The binder covered a mostly helical, heavily charged surface of a hemerythrin domain-containing protein from an Actinomycetes bacterium. It was a minibinder of 73 residues, lying with its first helix along this surface and its second helix at the edge.

Target sequence: MPRNVNALVLLSNDHRAVEELFGRLSSPRHVNREETIDRLIQELSVHAEIEEEIVYPAIRRNVEGGRRLANHAEQEHQQVKQMLKQLERMDPDSREADALIDELHQDVQAHVAEEEAPDGLFAQLRESLDDESLQELGSQVSEARLTKTIKNPAPEDGVAPPRRDVGGMTFNI

Starting binder sequence: NERRRIRRILFILWNIKRMLQYMKYELENNDGDEELIKIIEILIEIVEILEMILEGELEEVIIEEEEEEEEEQ

The two are predicted to dock like this:
Amino acid sequence: MPRNVNALVLLSNDHRAVEELFGRLSSPRHVNREETIDRLIQELSVHAEIEEEIVYPAIRRNVEGGRRLANHAEQEHQQVKQMLKQLERMDPDSREADALIDELHQDVQAHVAEEEAPDGLFAQLRESLDDESLQELGSQVSEARLTKTIKNPAPEDGVAPPRRDVGGMTFNI
Amino acid sequence: NERRRIRRILFILWNIKRMLQYMKYELENNDGDEELIKIIEILIEIVEILEMILEGELEEVIIEEEEEEEEEQ
């Protein structure tokens, strides 16, 4: 029998990839901060979209109390998305960006801990679905990751709001 | 410019690596072809080597830009 790849293994690996990026940003002299921030924004955004489009609907359909649990998780996603938008507009080397990254890291860690807890969303979904259903959900997650990556294959050209005093395009990252 | 091009390539490489990791997990757990899994592992290693090379080049470009800005004062 194949070992069960399921959506939960793929999503947990996403959480580990996000934590690696936060680890890189914790170094005060990381010279690739802007690029690492871009990767973090992309990884968190794609992960959240996959959960909202595929995983949370499955929780709503299959888990007792699933609507409440999924709504809570989506509220946490909205808070994270607001912080990502702020971060995208900041100077990546500023103390303000450092503070926001720390706050974002704490919120993401709390969200992940809730999902991965022994009685959290992932455990409840696993208890509600058989192995074949989890495997099918995993296939949907994998396909969604590919689709979302193809549609957003590279970062934008780093366009920032124009500065008023020069009249041209200037990037404030 | 060179800094922006390198950053764009690194972003593409990250996304390629994430897709390869997803494919690897799916194959490993659905009785996937072992030779294909090995090919994917090699591709991941190649991407990681490219990332390391380009990250080093990006560091050099950033340092050179900072030195030029200081000299213009």
């Amino acid at each position: 029998m194949p070992r069960n790849v399921n959506a939960l293994v793929l999503l947990s690996n996403d959480h580990r990839a996000v934590e690696e990026l936060f680890g890189r940003l914790s170094s005060p002299r990381h010279v690739n901060r802007e690029e690492t921030i871009d990767r973090l924004i992309q990884e968190l955004s794609v992960h959240a979209e996959i959960e909202e489009e595929i995983v949370y609907p499955a929780i709503r359909r299959n888990v007792e109390g699933g609507r409440r649990l999924a709504n809570h998780a989506e509220q946490e996603h909205q808070q994270v998305k607001q912080m990502l938008k702020q971060l995208e507009r900041m100077d990546p080397d500023s103390r303000e960006a450092d503070a926001l990254i720390d706050e974002l890291h704490q919120d993401v860690q709390a969200h992940v801990a809730e999902e991965e807890a022994p009685d959290g969303l992932f455990a409840q979904l696993r208890e509600s679905l058989d192995d074949e259903s989890l495997q099918e959900l995993g296939s949907q997650v994998s396909e969604a990751r590919l689709t979302k990556t193809i549609k957003n294959p590279a970062p934008e050209d780093g366009v920032a709001p124009p500065r008023r005093d020069v009249g041209g395009m200037t990037f404030n990252i | 410019n060179e800094r922006r091009r390198i950053r764009r390539i690194l972003f593409i490489l990250w996304n390629i690596k994430r897709m390869l990791q997803y494919m690897k997990y799916e194959l490993e757990n659905n009785d996937g072809d072992e030779e294909l899994i090995k090919i994917i592992e090699i591709l991941i290693e190649i991407v990681e080597i490219l990332e390391m090379i380009l990250e080093g080049e990006l560091e050099e470009v950033i340092i050179e830009e900072e030195e030029e800005e200081e000299e213009e004062q």

Nothing was measured in the laboratory: the structures were predicted, and every effect was judged by computation. Each design was made from the best one so far, called the working design, and compared with it. Mutated residues belong to the binder and the partners named for them belong to the target.

The first design carried E51F, in the second helix, where Glu51 only grazed the target's Arg39. Affinity was expected to be unchanged, and the mutation was not kept. The phenyl ring settled against Arg39, but this added packing at the periphery apparently counted for little.

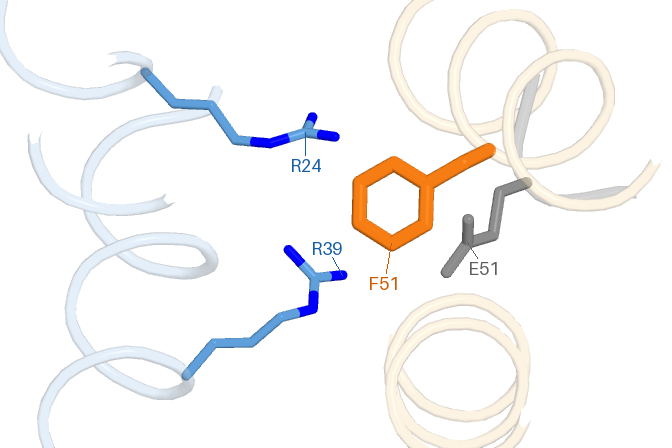
E51F beside the target's Arg24 and Arg39, with the old side chain in gray, the new one in orange and target residues in blue. In every panel, a dashed line is a polar contact in that particular model; the text follows the consensus of the predictions, so the two can differ.

R3P replaced an arginine at the start of the first helix that formed a salt bridge with the target's Glu34. No change in affinity was expected, so the starting binder remained the working design. Pro3 had no lasting partner, and the binder's Arg7 also let go of Glu34. These exposed ion pairs probably contributed little, and proline is often tolerated in the first turn of a helix.

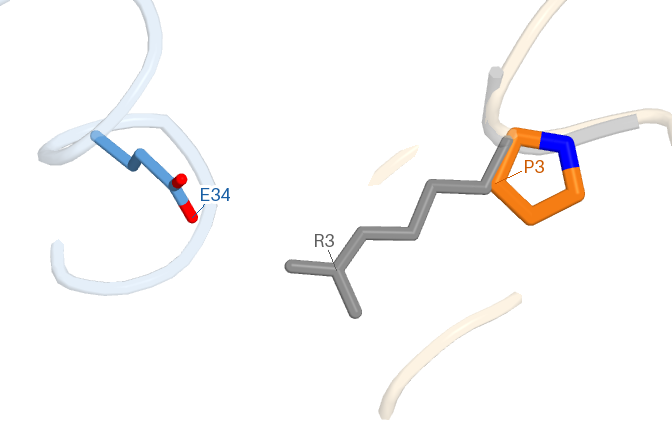
R3P with the target's Glu34.

The next design combined R8K and R18F. Arg8 had rested on the target's Ala154, while Arg18, in the middle of the first helix, bridged to Asp14 and Glu43 and lay against Ala17, close to the like charge of Arg145. The pair was expected to reduce affinity and was discarded. No reliable pose was obtained. Losing the salt bridges of Arg18 seemed a likelier cause than the conservative change at position 8, although the two were not separated.

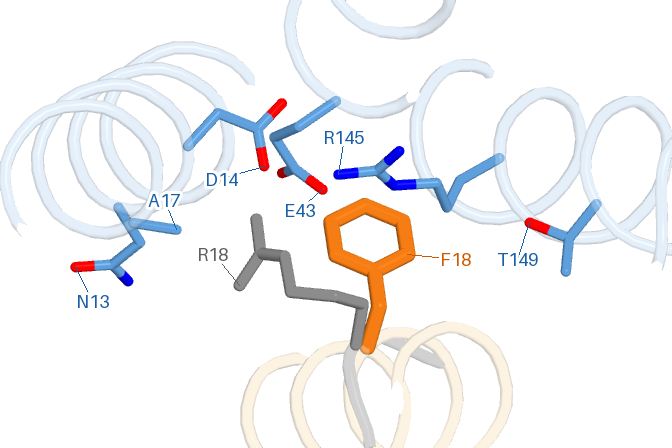
R18F, overlaid on the earlier pose, among the target's Asp14, Ala17, Glu43 and Arg145.

L10E and R18E altered the binder's Leu10, which packed on the target's Glu35, and the arginine that paired with Asp14 and Glu43. Together they were expected to reduce affinity, and neither was retained. The binder could not be placed with confidence. In the original pose each new carboxylate would have faced acidic target residues, so repulsion at either site could have been responsible.

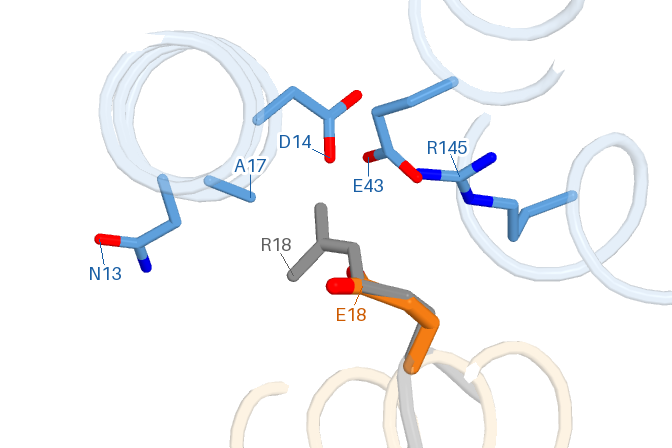
R18E, overlaid on the earlier pose, with the target's Asp14, Glu43 and Arg145.

In Y22Q, the residue exchanged was a tyrosine that lay against the target's Leu10, Asp14, Ser142 and Arg145 and hydrogen-bonded to Asp14. This mutation alone was expected to reduce affinity and was set aside. The complex no longer had a dependable pose. Glutamine can form hydrogen bonds, but it presumably lacked both the reach of tyrosine and the broad ring that filled this site.

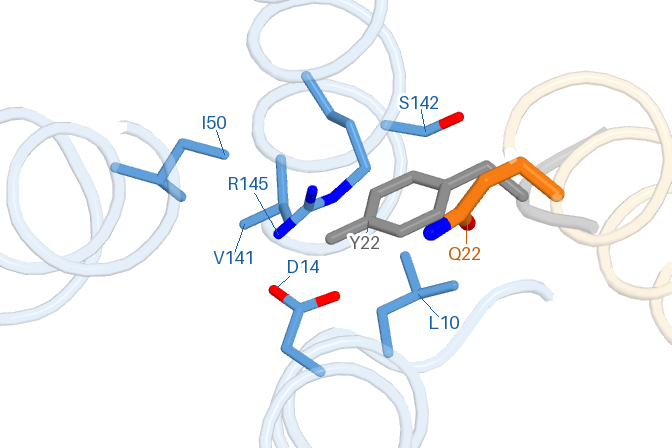
Y22Q amid the target's Leu10, Asp14, Val141, Ser142 and Arg145.

W14D was tested with D31Y. Trp14 had packed on the target's Leu21, Arg39 and Glu43, with a hydrogen bond to Glu43, and Asp31, in the binder's loop, had touched Pro2. Reduced affinity was expected, leaving the working design as it was. No trustworthy pose emerged. Swapping a large indole for a small acid beside Glu43 was the more plausible cause, but an effect of the loop mutation could not be excluded.

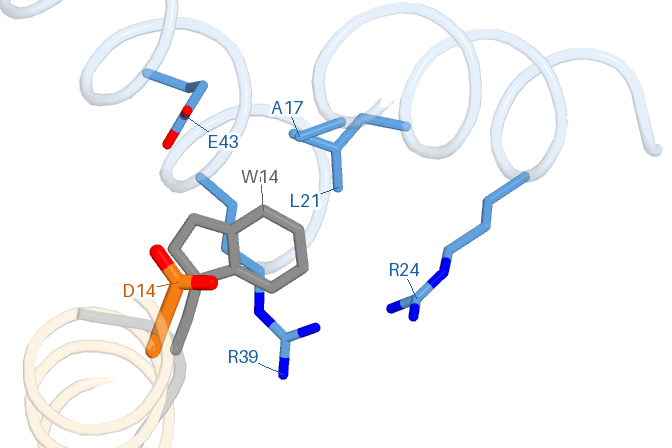
W14D, overlaid on the earlier pose, near the target's Leu21, Arg39 and Glu43.

R7K and E59V affected one residue in each helix. Arg7 had packed on the target's Glu34 and Glu35 and formed salt bridges with Glu34 and Asp38, whereas Glu59 had leaned on Val31. The design was expected to leave affinity about the same and was not adopted. Lys7 merely brushed Glu35, and Val59 packed on Val31 and Asn32. Either the salt bridges were dispensable or the valine made up for them.

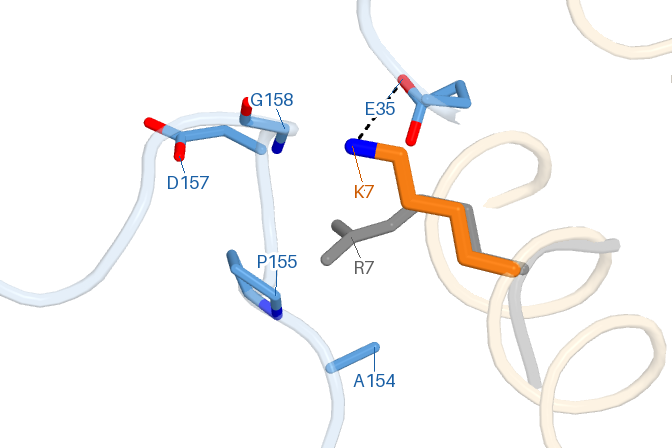
R7K, with the old binder overlaid on the new pose, near the target's Glu35, Ala154 and Asp157.

N29Y lay at the far end of the first helix, where Asn29 touched the target's Asn4 and Val5. It was expected to enhance affinity, and this became the working design. Tyr29 kept those neighbours, extended to Asn6 and hydrogen-bonded to Gln135. Further along the helix, the binder's Arg18 gained a hydrogen bond to Asn13, and Tyr22 gained one to Arg145. The larger side chain may have helped by covering more surface and seating the helix more closely.

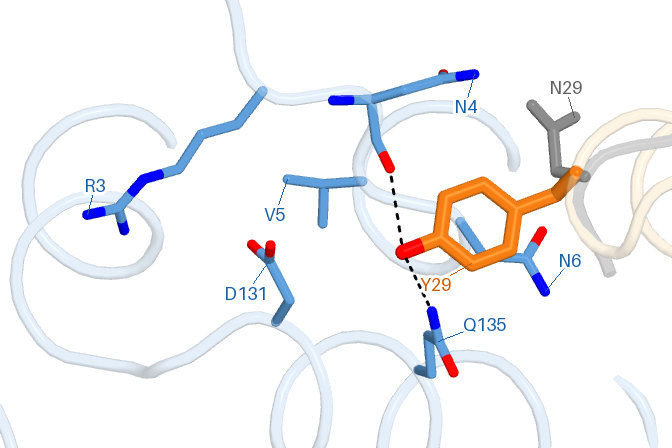
N29Y with the target's Asn4, Val5, Asn6 and Gln135.

R4K shortened an arginine that, in the new working design, rested on Asp157 in a target loop. The expected effect on affinity was neutral, and Arg4 was kept. Lys4 found no consistent partner, which suggested that the contact with this loop was of little importance.

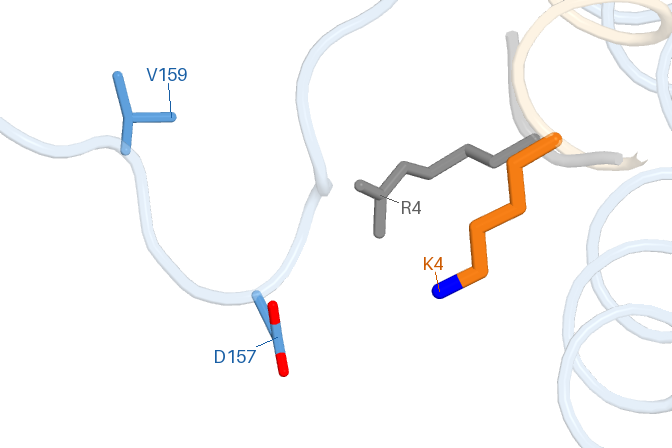
R4K near the target's Asp157 and Val159.

R18T and Y25Q were introduced together. Arg18 had been engaged with the target's Asn13, Asp14, Ala17 and Glu43, while Tyr25 packed on Leu10 and Asn13 and hydrogen-bonded to the latter. The combination was expected to reduce affinity sharply and was rejected. There was no credible pose to inspect. Threonine is too short and uncharged to replace the salt bridges, and glutamine offers less nonpolar surface to Leu10, so both may have contributed.

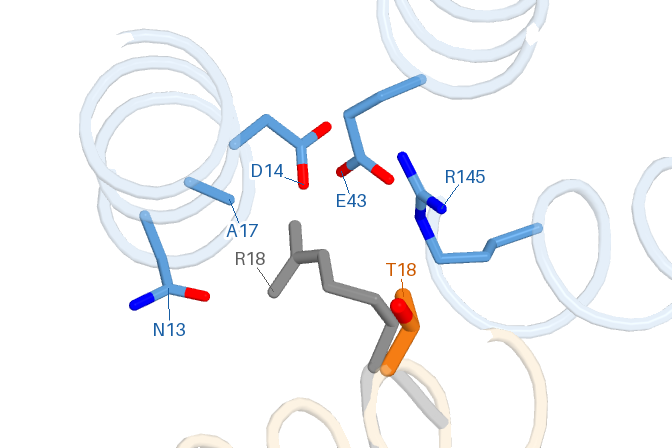
R18T, overlaid on the earlier pose, facing the target's Asn13, Asp14 and Glu43.

F11L changed a phenylalanine set between the target's helical Asp38, Arg39 and Gln42 and its loop residues Ala154 and Pro155. The mutation was expected to enhance affinity greatly and joined N29Y in the working design. Leu11 packed on just Arg39 and Gln42, and the binder's Glu55 gained a backbone hydrogen bond with Asn32 while losing a salt bridge to Arg24. A smaller footprint did not in itself explain the gain. Possibly the rigid ring had been crowded, and leucine fitted the helical surface more easily.

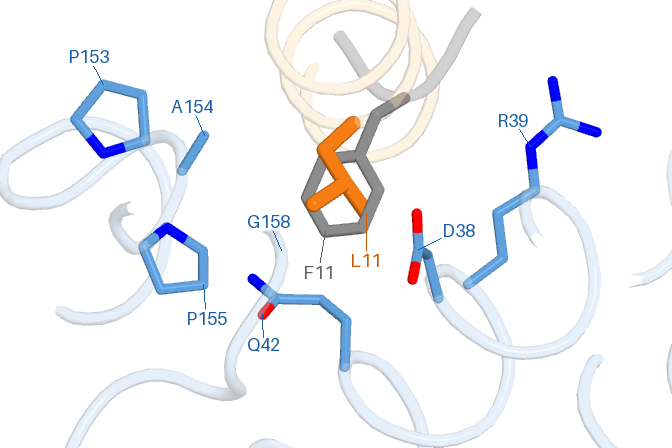
F11L between the target's Asp38, Arg39 and Gln42 and its Ala154 and Pro155.

The following design paired E26M with Y29Q. At this stage Glu26 hydrogen-bonded to the target's Ser142, and Tyr29 packed on Asn4. The two mutations were expected to reduce affinity and were dropped. Met26 lay on Gly138, Ser139 and Ser142, while Gln29 touched Val5 and hydrogen-bonded to its backbone. These contacts apparently did not repay the loss of the serine hydrogen bond, the aromatic ring, or both.

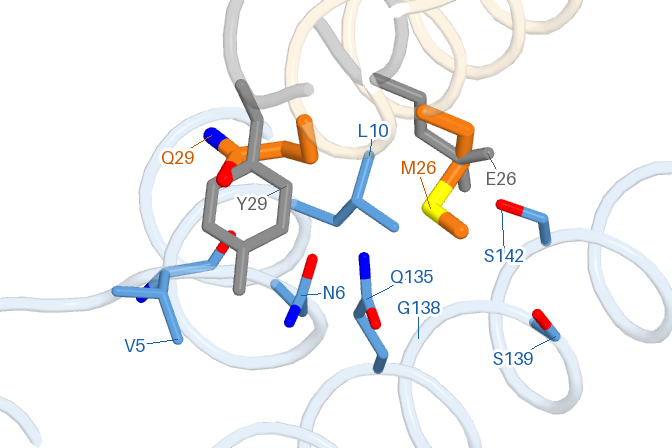
E26M and Y29Q with the target's Val5, Gly138, Ser139 and Ser142.

R3E and R18Q replaced arginines that formed salt bridges, the former with the target's Glu34 and the latter with Asp14 and Glu43. This design was expected to reduce affinity severely, and the working design stood. Its pose was too uncertain to interpret. Since position 3 had tolerated proline, suspicion fell mainly on the loss of charge at position 18, though Glu3 might also have repelled Glu34.

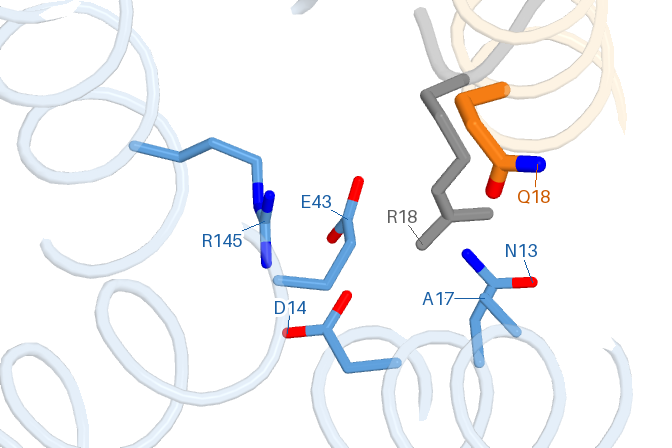
R18Q with the target's Asn13, Asp14, Glu43 and Arg145.

R4E reversed the charge of a residue that by then made only glancing contact with the target's Asp157. Affinity was expected to hold steady, and the mutation was not carried forward. Glu4 made no persistent contact. As with lysine, the result suggested that position 4 lay outside the part of the interface that mattered.

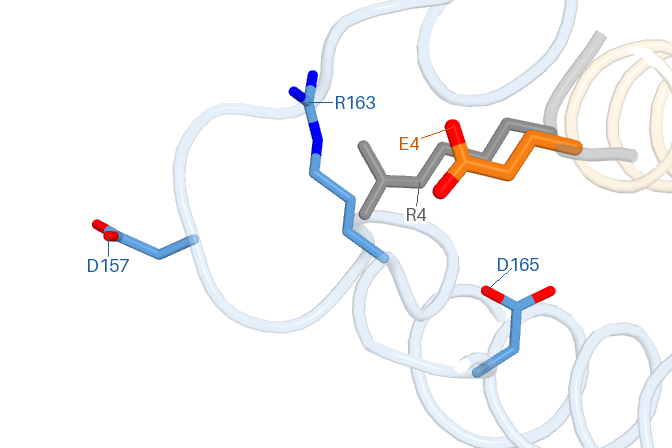
R4E near the target's Asp157, Arg163 and Asp165.

E26W put a tryptophan in place of the glutamate that hydrogen-bonded to the target's Ser142. On its own it was expected to reduce affinity markedly, so Glu26 stayed. The indole packed on Pro2 and Val5 instead, and the binder's Tyr22 lost its packing on Asp14 and Val141. Like methionine, tryptophan gave up the hydrogen bond to Ser142, and its bulk may also have unsettled the neighbouring tyrosine.

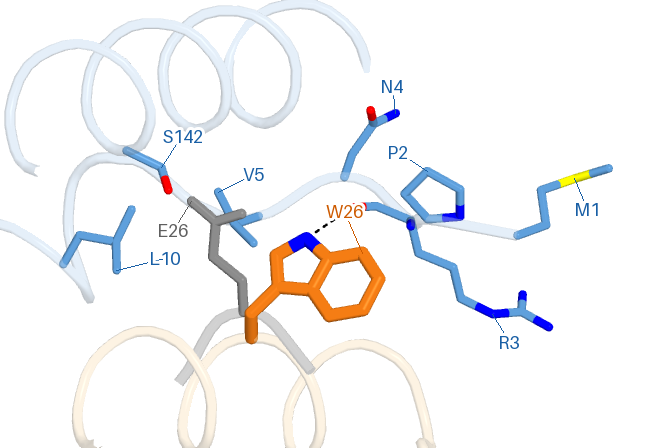
E26W with the target's Pro2, Val5 and Ser142.

N1S was combined with N15Q. Asn1 had no regular contact with the target, while Asn15 hydrogen-bonded to Gln42 and packed on Thr149. The pair was expected to reduce affinity substantially and was not kept. Ser1 remained free, and Gln15 touched both Gln42 and Thr149 but lacked the hydrogen bond. Position 15 was therefore the likelier source, perhaps because one extra methylene carried the amide out of register.

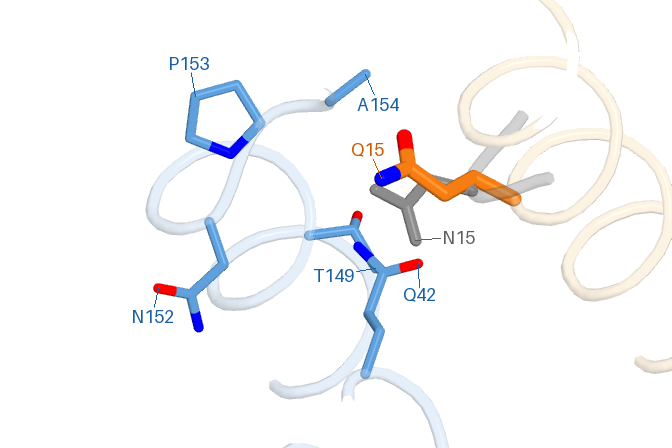
N15Q between the target's Gln42 and Thr149.

L10F and Y22L were made together. The binder's Leu10 had packed on Glu35, and Tyr22 had been enclosed by the target's Leu10, Asp14, Val141, Ser142 and Arg145, hydrogen-bonding to Asp14 and Arg145. The design was expected to reduce affinity steeply and was discarded. The pose shifted, with Phe10 scarcely reaching Glu35 and Leu22 retaining only the target's Leu10. Taken with Y22Q, this suggested that neither a polar nor a nonpolar smaller residue could stand in for tyrosine, although L10F may have added to the loss.

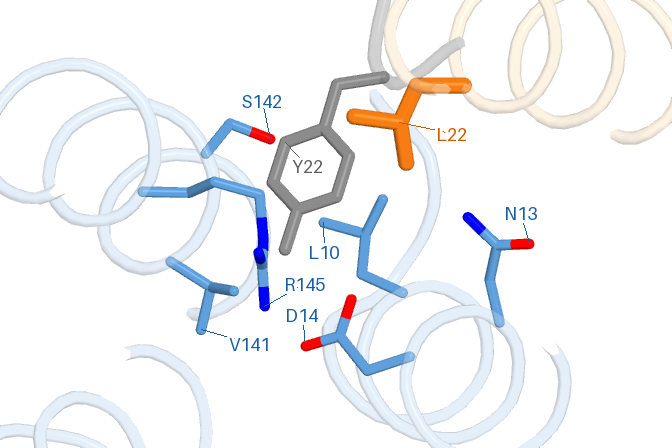
Y22L with the target's Leu10, Asp14, Val141, Ser142 and Arg145.

Y25L and E55L placed a leucine in each helix. Tyr25 had packed on the target's Leu10 and Asn13. Glu55 had a backbone hydrogen bond with Asn32 and a salt bridge with Arg39, but also sat near the like-charged Glu35. The pair was expected to enhance affinity, and both entered the working design. Leu25 added Val9 to the neighbours of the old tyrosine, and Leu55 packed on Asn32 and Glu35. Better nonpolar fit at position 25, relief of repulsion at position 55, or both could account for the gain.

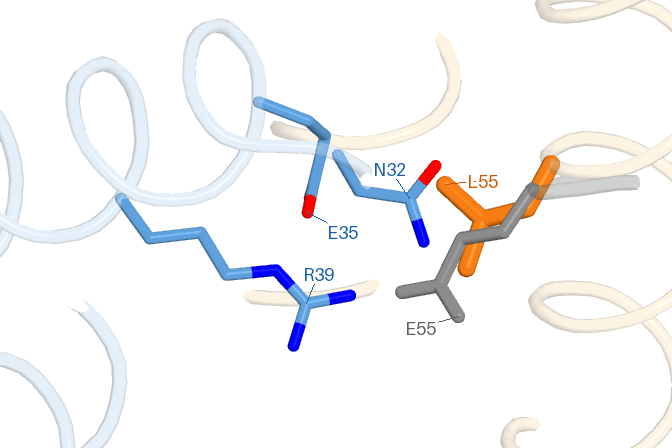
E55L with the target's Asn32, Glu35 and Arg39.

The best design overall thus carried F11L, Y25L, N29Y and E55L. Its interface was predicted with confidence, and its expected affinity was far higher than that of the starting binder.

Final binder sequence: NERRRIRRILLILWNIKRMLQYMKLELEYNDGDEELIKIIEILIEIVEILEMILLGELEEVIIEEEEEEEEEQ

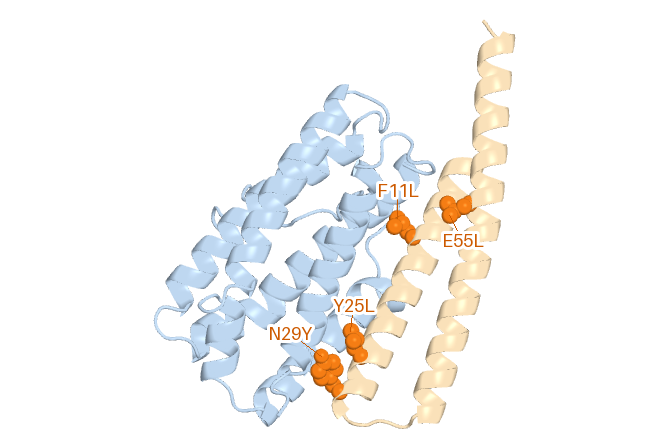
The whole final complex, with the target in pale blue, the binder in pale orange and the side chains that differ from the start as orange spheres.

Overall, the predictions favored an interface carried by one face of the binder's first helix. At its centre they favored tyrosine at position 22, packing between the target's Leu10 and Arg145 and hydrogen-bonding to Asp14, and arginine at 18, bridging Asp14 and Glu43. Tryptophan at 14 against Leu21 and Glu43, and a short amide at 15 beside Gln42, also appeared worth keeping, though positions 14, 15 and 18 were only ever changed alongside another residue. Around this core, the predictions favored leucine over phenylalanine at 11, glutamate at 26 for Ser142, and tyrosine at 29, whose exact partners varied and ended as Val9. Leucines at 25 and 55 were favored as a pair. Positions 3, 4, 7, 51 and 59 tolerated the changes tried, apart from the unresolved R3E. The predictions argued against removing the positive charge at 18, shrinking 14 or 22, lengthening 15, placing large nonpolar groups at 26, or pointing carboxylates at the target's acidic residues.